Recognition of an IS21-like transposase domain by a nanobody

The surface that the nanobody covers combines an acidic stretch of β-strand with a smaller, less polar patch on nearby helix. It belongs to the target, an IS21-like insertion sequence transposase C-terminal domain-containing protein from an Acidobacteriota bacterium. The structures and the outcomes reported here are all computed, and no experiment has yet tested them. Residues are numbered sequentially along each chain as shown, not by an antibody scheme.

Target sequence: MWSLPGTRIAESDWRKELAVMKPLPACRLEDYREYRVPVGPWSTVRVGHNTYSVPSRLIRHEVVARLYADHVEIYFAGQRVAEMERIQGEGKARIDYRHVIGSLVRKPGAFERYRYREQMFRSTVFRQAYDQLQKEDAVRASRRYLEILEWAAMNSECSMERALRELLDAGAELDFQRLRQMSERPVESPPLEISIPLPDMRAKNPLRSDHRSWTGAGSRPAAASQVALR

Starting nanobody sequence: EVQLVESGGGLVQPGGSLRLSCAASGRTISNNNVGWFRQAPGQEREFVALIRRLRGRTDYSDSAKGRFTISRDNAKNTVYLQMNSLKPEDTGVYFCAATSPIDWLLAYWGQGTQVTVSS

This is the structural model for those sequences.
């Protein structure tokens, strides 16, 4: 668990457990409505009349949502864990694929029946990539697609989209290692230093494989506080 | 993976200004929340400023409000901290940090750049 105990420290600090920072001061520039809501098995919460995703490590926990005019902020243990554009209208859902991709990768067979599957196609190029993977090997298409999508989520959606477009235009097979190499583009120099998330033992998400969002979480890690780049 | 390199630190007189840069390599950081933190000798690392992925919203510590401005140039893959009206208590090592793309966990830190405000 690596959320943000550090966020209860000085108001000027951002860090923590499973990665978290103290909340910003209560002084507000905008009106918001506050909701205290449980996280369901799809890694979602209801905020007003719409549904928003949260990081899957929060399944079965309670969070605080702040609904602003144009965005939603989600807090766990007093620390911000997510921020998303506000849905216009009612009865809709917005899923940030970064919140759920780890769970999807661990159970790729569930992808075809995943309730929010359509939001996992980030653009026309990603949809075309999925269709091409189906043609190459329908049995492994979901696993291969989710591997590509996970890389995009963790690294660069734009770079992966560019690599995908290049291979699709060339009619080439969508090999993941090739796509990764194309997306990484050589760095002219090695890193001078490697950042270490020192205050944040939570930076390593121990829950790469939280099955909670698919299988109706059987158990919860209790110890997460969260982070913010704070 | 993302590598963050800070620059622009140095020695400056009280009342002076500095502009810190946090250059990212390996991938774009437009998909991350990015902030500045500082640490004086013997003190814990403290939050200074944050620019959010969502719409570029910004947050500042009380000590930074009105004097510092965080900004982002996605074309140069760089985040800046413009520091004006510097005071001796602003002295410390300034670190750039970015959240994980998955959530608000601080996953990537730079090496730091020294800022010294003294006569």
């Amino acid at each position: 668990m690596w959320s943000l105990p550090g966020t209860r420290i000085a108001e000027s600090d951002w860090r923590k457990e499973l990665a978290v920072m103290k909340p910003l001061p209560a002084c507000r520039l905008e009106d918001y409505r506050e909701y205290r809501v449980p996280v369901g098995p799809w890694s979602t919460v209801r905020v007003g009349h719409n549904t928003y995703s949260v990081p899957s490590r929060l399944i079965r926990h309670e969070v605080v949502a702040r609904l602003y005019a144009d965005h939603v902020e989600i807090y766990f243990a007093g620390q911000r864990v997510a921020e998303m554009e506000r849905i216009q209208g009612e009865g809709k859902a917005r899923i940030d694929y970064r919140h759920v991709i780890g769970s999807l990768v661990r159970k790729p067979g569930a992808f075809e029946r995943y309730r929010y599957r359509e939001q996992m196609f980030r653009s026309t190029v990603f949809r075309q990539a999925y269709d091409q993977l189906q043609k190459e090997d329908a049995v492994r298409a979901s696993r291969r697609y989710l591997e590509i999508l996970e890389w995009a989520a963790m690294n660069s959606e734009c770079s992966m989209e560019r690599a995908l477009r290049e291979l699709l235009d060339a009619g080439a097979e969508l090999d993941f290692q090739r796509l990764r190499q194309m997306s990484e583009r050589p760095v002219e120099s090695p890193p001078l230093e490697i950042s270490i998330p020192l205050p944040d033992m939570r930076a390593k998400n121990p829950l790469r494989s939280d099955h909670r969002s698919w299988t109706g979480a059987g158990s919860r890690p209790a110890a997460a506080s969260q982070v913010a780049l704070r | 993976e993302v590598q963050l390199v800070e620059s622009g630190g140095g020695l400056v007189q009280p009342g002076g200004s500095l502009r810190l840069s946090c250059a990212a390599s390996g991938r774009t950081i437009s998909n991350n929340n990015v902030g500045w933190f500082r640490q004086a000798p013997g003190q814990e690392r403290e939050f200074v400023a944050l620019i959010r992925r969502l719409r570029g919203r910004t947050d500042y510590s009380d000590s930074a409000k009105g004097r510092f401005t965080i900004s982002r140039d996605n074309a140069k893959n760089t985040v800046y901290l413009q520091m004006n009206s510097l005071k001796p208590e602003d002295t410390g090592v300034y670190f750039c940090a970015a959240t994980s793309p998955i959530d608000w966990l601080l996953a990537y830190w730079g090496q730091g750049t020294q800022v010294t405000v003294s006569s």

In the starting model, CDR2 of the binder supplies most of the charge. Its R52, R55 and R57 form salt bridges with target acids among D70, E73, E83 and E85, while R53 pairs with target D96. In CDR1, binder R27 and N31 hydrogen-bond to target N155 and R98. In CDR3, P101 and I102 rest against target M154, D103 pairs with target R57, and W104 lies along the strand residues R80 to E83. This design is the first parent.

The first round tests the mutation L105A in CDR3. The L105A substitution is predicted to reduce affinity for the target, and the parent is kept. In the parent, L105 makes only slight contact with target L18, R57 and V227. The variant gives no reliable pose, so its new contacts cannot be read. Alanine is also nonpolar but much smaller, and the loss of bulk may matter here.

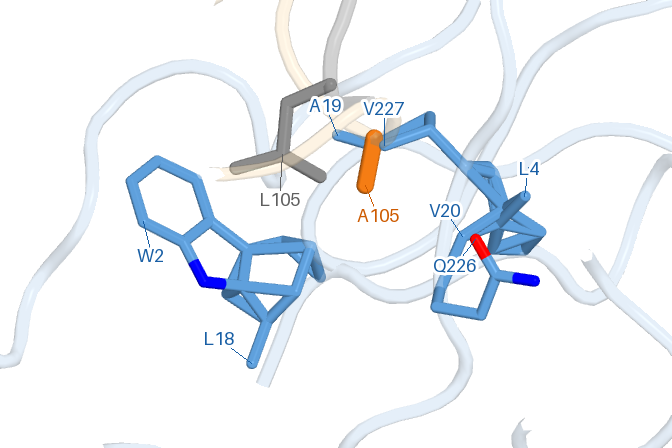
Close-up of L105A laid onto the earlier pose, with the old side chain in gray, the new one in orange and target residues, including L18 and V227, in blue. The close-ups each come from a single predicted structure, whose polar contacts are dashed; the discussion ignores those that don't recur across predictions.

The next round changes the neighbouring CDR3 residue, W104Q. With this mutation the binder is now expected to bind the target more readily, and the variant becomes the parent. W104 lies against target R80, V81, A82 and E83. Q104 still covers the first three and adds a hydrogen bond to R80, which suggests that a polar side chain suits this strand better than a large aromatic one. The pose also shifts, bringing binder L105 against target W14, so the gain may not come from position 104 alone.

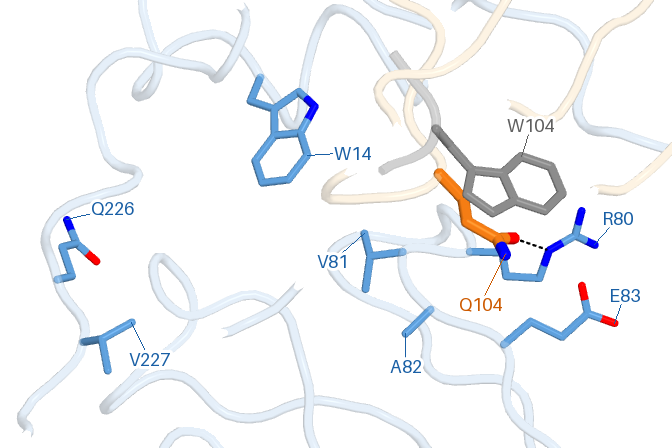
Close-up of W104Q, with target residues including R80, V81, A82 and E83.

The same position is then cut back with Q104A. Carrying this mutation, the binder is predicted to attach to the target less firmly, so Q104 stays in the parent. The glutamine's hydrogen bond to target R80 disappears, and A104 touches only V81. Alanine has no polar group with which to replace that bond, a plausible reason for the loss, although the whole pose differs as well.

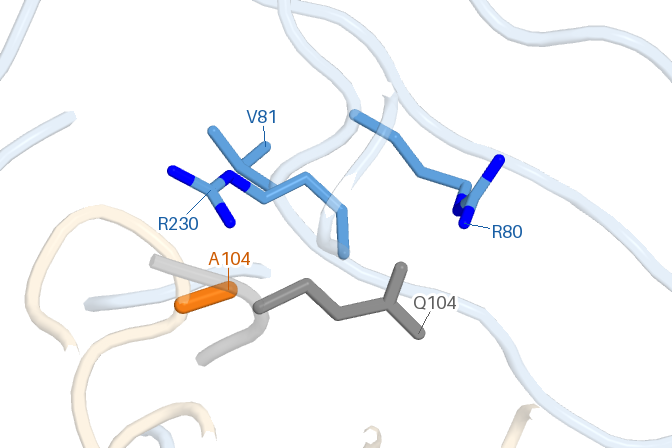
Close-up of Q104A with the old binder laid onto the new pose, showing target R80, V81 and R230.

Two CDR2 mutations come together in the following round, R55L and D59T. Now, when it comes to this pair, binding to the target is predicted to get much worse, and the parent is unchanged. In the parent, R55 forms a salt bridge with target E85, and D59 forms one with target R28. Neither leucine nor threonine carries a charge, so both pairings should be lost, but the variant has no reliable pose in which to check this. The two effects cannot be separated.

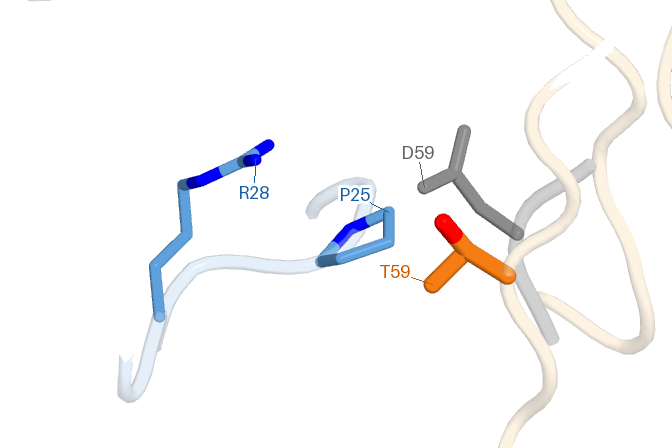
Close-up of D59T, with target residues P25 and R28.

The next pair spans two loops: T28V in CDR1 and Y108E in CDR3. Together, the T28V and Y108E substitutions are predicted to enhance affinity for the target by a wide margin, and the double mutant becomes the parent. The side chain of T28 hydrogen-bonds to the backbone of target N155; V28 gives up that bond and rests against target S156. Y108 has no lasting contact with the target, and E108 only grazes L192. These modest changes do not account for so large a gain. The pose is different, and neither mutation can claim the credit.

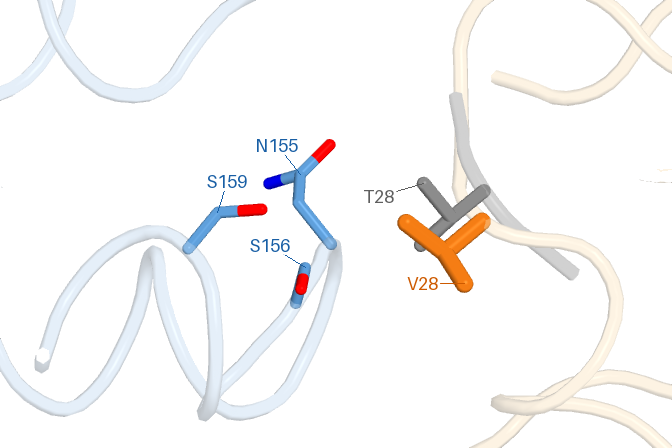
Close-up of T28V with the old binder laid onto the new pose, showing target N155, S156 and S159.

Attention returns to CDR2 with R52N and D59Y. With both in place, the binder is now expected to bind the target far less readily, and the parent stands. R52 bridges target E73 and E83, and also lies against R80 despite their like charges. Asparagine is neutral and cannot form those salt bridges, which may explain part of the loss. D59 has no steady contact in this parent, so the contribution of D59Y is unclear, and the variant's pose is too uncertain to help.

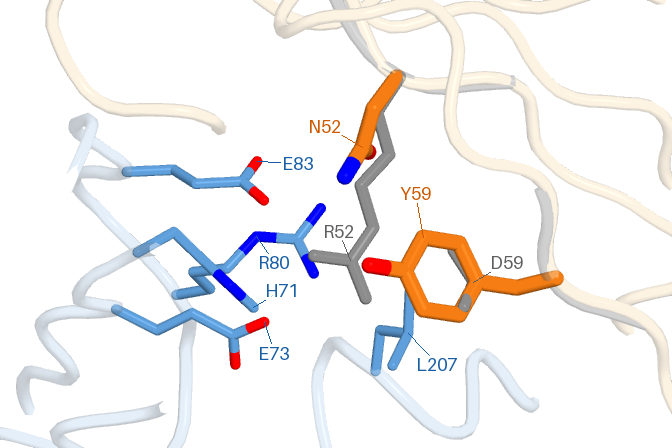
Close-up of R52N and D59Y laid onto the earlier pose, with target residues including E73, R80 and E83.

A gentler change follows at position 55 of CDR2, R55K. Carrying it, the binder is predicted to attach to the target with about equal firmness, and the parent retains R55. Arginine and lysine both pack against target E85 and form a salt bridge with it. The shared positive charge is the likely reason that the exchange is tolerated, even though the modelled pose differs.

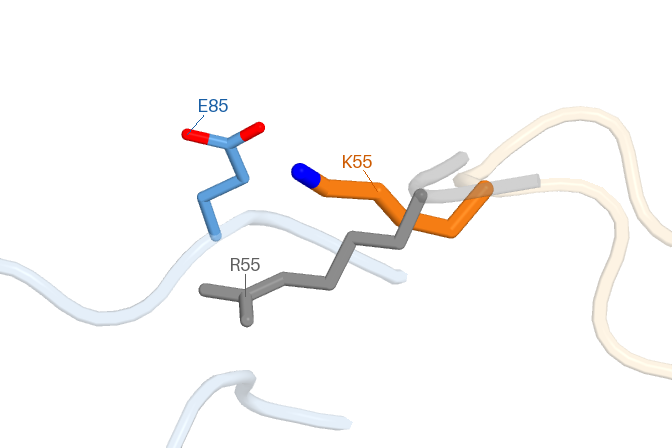
Close-up of R55K, with target residue E85.

Two adjacent CDR3 residues change next, P101H and I102E. When it comes to this pair, binding to the target is predicted to get much worse, and the parent is kept. P101 only skims target R98, A153 and M154, whereas I102 packs against M154. Glutamate would bring a negative charge to a nonpolar contact, a likely handicap. Without a reliable pose, however, the share due to P101H remains unknown.

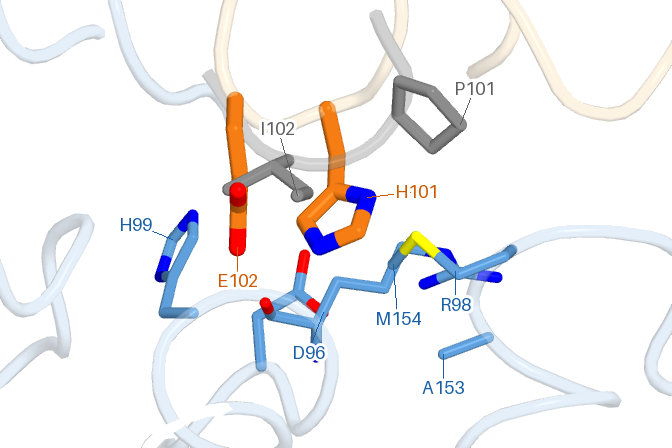
Close-up of P101H and I102E laid onto the earlier pose, with target residues including R98, A153 and M154.

Further along CDR3, the mutation is L106E. The L106E substitution is predicted to reduce affinity for the target severely, so L106 remains. In the parent, this leucine makes slight contact with target M201. In the variant's different pose, E106 grazes W2 and G218 instead. Such faint contacts on either side do not explain the size of the loss. Replacing a nonpolar side chain with a charged one may disturb the loop itself, but the model does not settle the point.

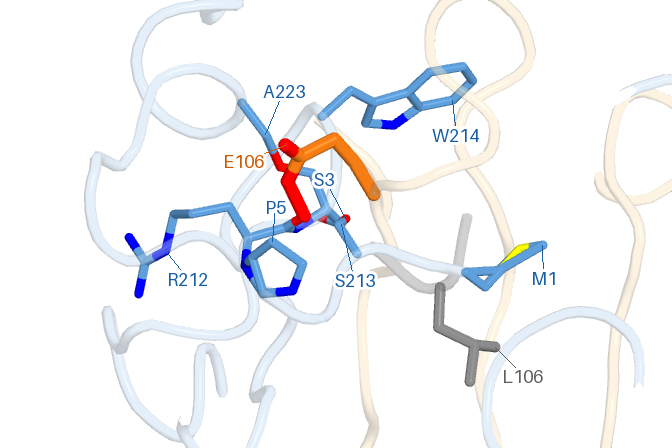
Close-up of L106E with the old binder laid onto the new pose, with target residues including M1, W214 and A223.

Position 59 of CDR2 is now tested by itself, with D59G. With this mutation the binder is now expected to bind the target far less readily, and the parent does not change. Neither D59 nor G59 has a steady contact with the target, so any effect must be indirect. The pose shifts: binder R57 gains a salt bridge with target E30, while Q104 loses its hydrogen bond to target R80. That lost bond fits the poorer result but need not be its whole cause.

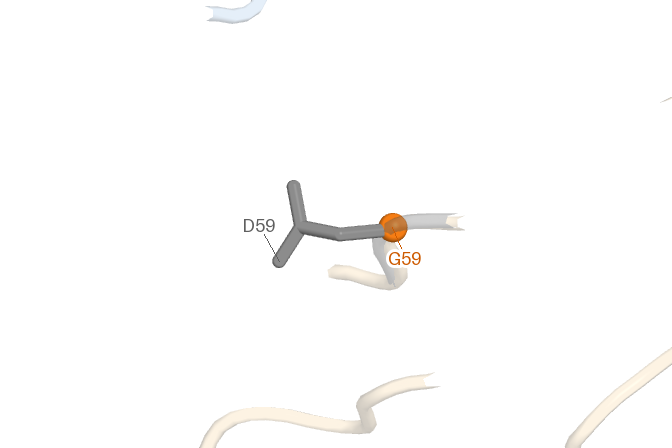
Close-up of D59G with the old binder laid onto the new pose; no target residue lies close enough to be drawn.

The next round joins R57P in CDR2 to I102T in CDR3. Carrying both, the binder is predicted to attach to the target much less firmly, and the parent is retained. R57 bridges target D70 and packs on H71, while I102 packs on M154. Proline has no charge to offer D70, and threonine is smaller and more polar than isoleucine. Either change could hurt, but the pair does not show which does, and no reliable pose is available.

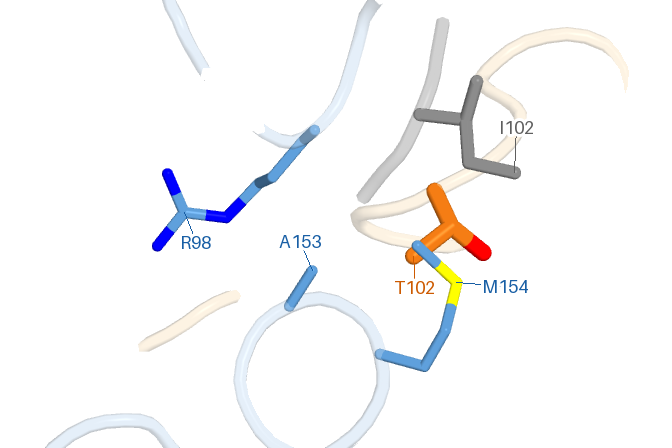
Close-up of I102T laid onto the earlier pose, with target residues R98, A153 and M154.

Two CDR2 arginines are replaced in the following round, R52K and R57M. When it comes to this pair, binding to the target is predicted to get worse, and both arginines stay. K52 keeps the salt bridge with target E73 but loses the one with E83, which it still packs against. M57 has no steady contact, where R57 had bridged D70 and packed on H71. Methionine's lack of charge probably contributes, though the two mutations are not separated and the pose differs.

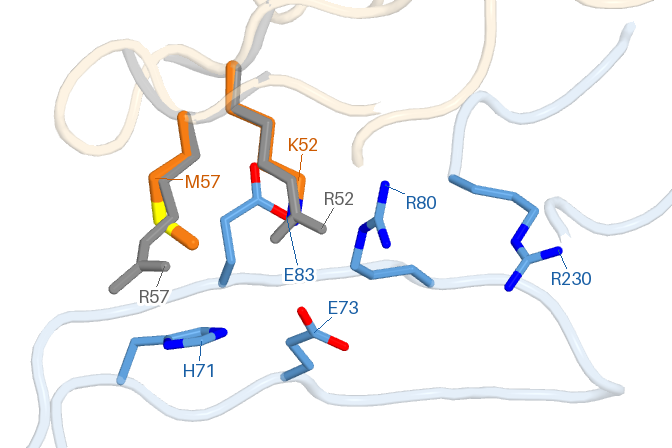
Close-up of R52K and R57M with the old binder laid onto the new pose, with target residues including H71, E73, R80 and E83.

Position 102 of CDR3 is then examined alone, with I102F. The I102F substitution is predicted to reduce affinity for the target severely, and the parent keeps its isoleucine. I102 packs on target M154; F102 reaches more of the surface, packing on target R98, I101, A153 and M154. More contact at this one residue therefore does not mean a better binder. The larger, aromatic side chain may be too bulky for the parent's arrangement, since the pose changes.

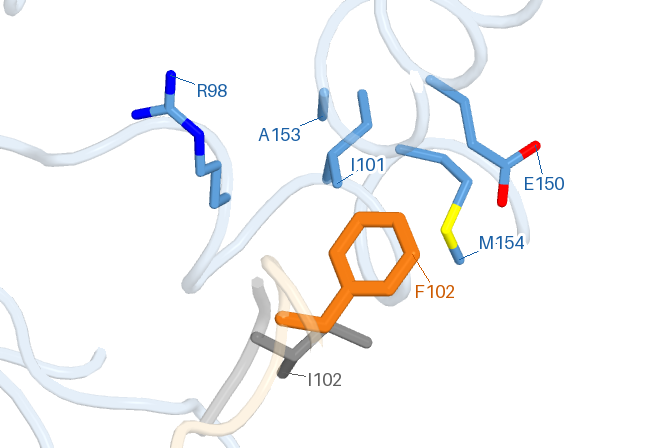
Close-up of I102F with the old binder laid onto the new pose, with target residues including R98, A153 and M154.

Position 59 of CDR2 is revisited with D59H. With histidine here, the binder is now expected to bind the target far less readily, so D59 remains in the parent. D59 has no steady contact, while H59 packs on target P25 in a different pose. The new contact does not compensate, and the contacts alone do not reveal why aspartate is preferred.

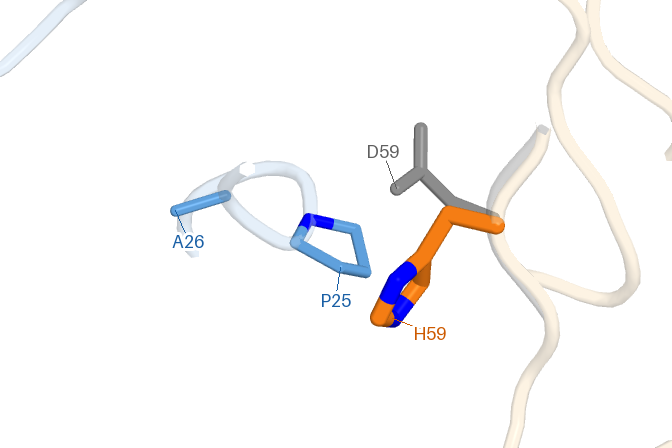
Close-up of D59H with the old binder laid onto the new pose, showing target P25 and A26.

The next pair is V28L in CDR1 and L50Q in CDR2. Carrying both, the binder is predicted to attach to the target much less firmly, and the parent holds. V28 packs on target S156, whereas the longer L28 only brushes N155, S156 and C158. L50 has slight contact with target R80, and Q50 packs on W14 instead. The extra size of leucine may fit poorly beside S156, but L50Q could equally be responsible.

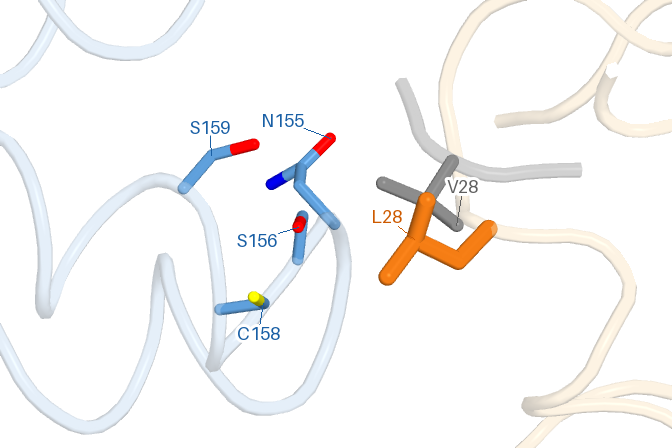
Close-up of V28L, with target residues N155, S156, C158 and S159.

CDR1 is changed again with N33P. When it comes to this mutation, binding to the target is predicted to get much worse, and N33 is kept. N33 only grazes target R80, and P33 has no steady contact. So small a loss of contact hardly explains the result. Proline restricts the backbone, so it may disturb the shape of CDR1, and the pose is indeed different.

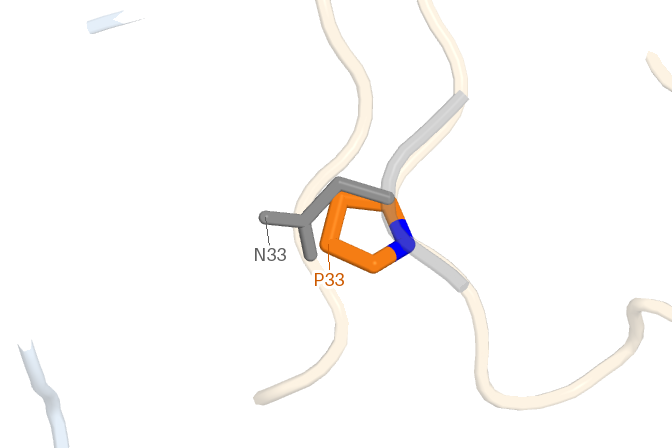
Close-up of N33P with the old binder laid onto the new pose; no target residue lies close enough to be drawn.

With the rounds complete, the best design is the parent carrying W104Q, T28V and Y108E. It is predicted to bind far better than the starting nanobody, and its modelled interface is held with moderate confidence.

Final nanobody sequence: EVQLVESGGGLVQPGGSLRLSCAASGRVISNNNVGWFRQAPGQEREFVALIRRLRGRTDYSDSAKGRFTISRDNAKNTVYLQMNSLKPEDTGVYFCAATSPIDQLLAEWGQGTQVTVSS

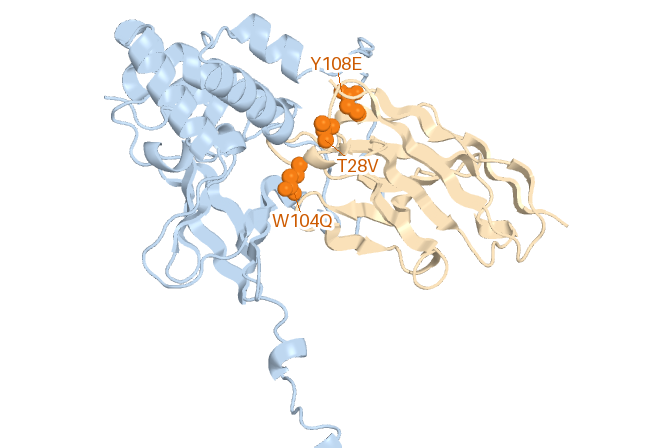
The whole final complex, with the target in pale blue, the binder in pale orange and the side chains that differ from the start as orange spheres.

Taken together, the predictions favor a binder that meets the target's acidic strand with positive charge. In CDR2, position 55 needs a basic residue facing target E85, and arginine and lysine serve about equally well. Arginine is also favored at 52, facing E73 and E83, and at 57, facing D70, although every test of those two positions came within a pair. R53, facing D96, looks useful in the model but was never varied. In CDR3, position 104 favors glutamine, which can hydrogen-bond to target R80, over both tryptophan and alanine. Position 102 favors isoleucine against M154: phenylalanine alone does poorly, as do glutamate and threonine within pairs. Leucine is preferred to alanine at 105 and to glutamate at 106. In CDR1, valine at 28 belongs to a successful pair, but its own share is unproven, and proline at 33 is best avoided. D59 is worth keeping even though it has no steady contact in the final model, since glycine and histidine each do badly there alone. The broader lesson is that an added contact is no guarantee of a better predicted binder if the mutation also disturbs the pose.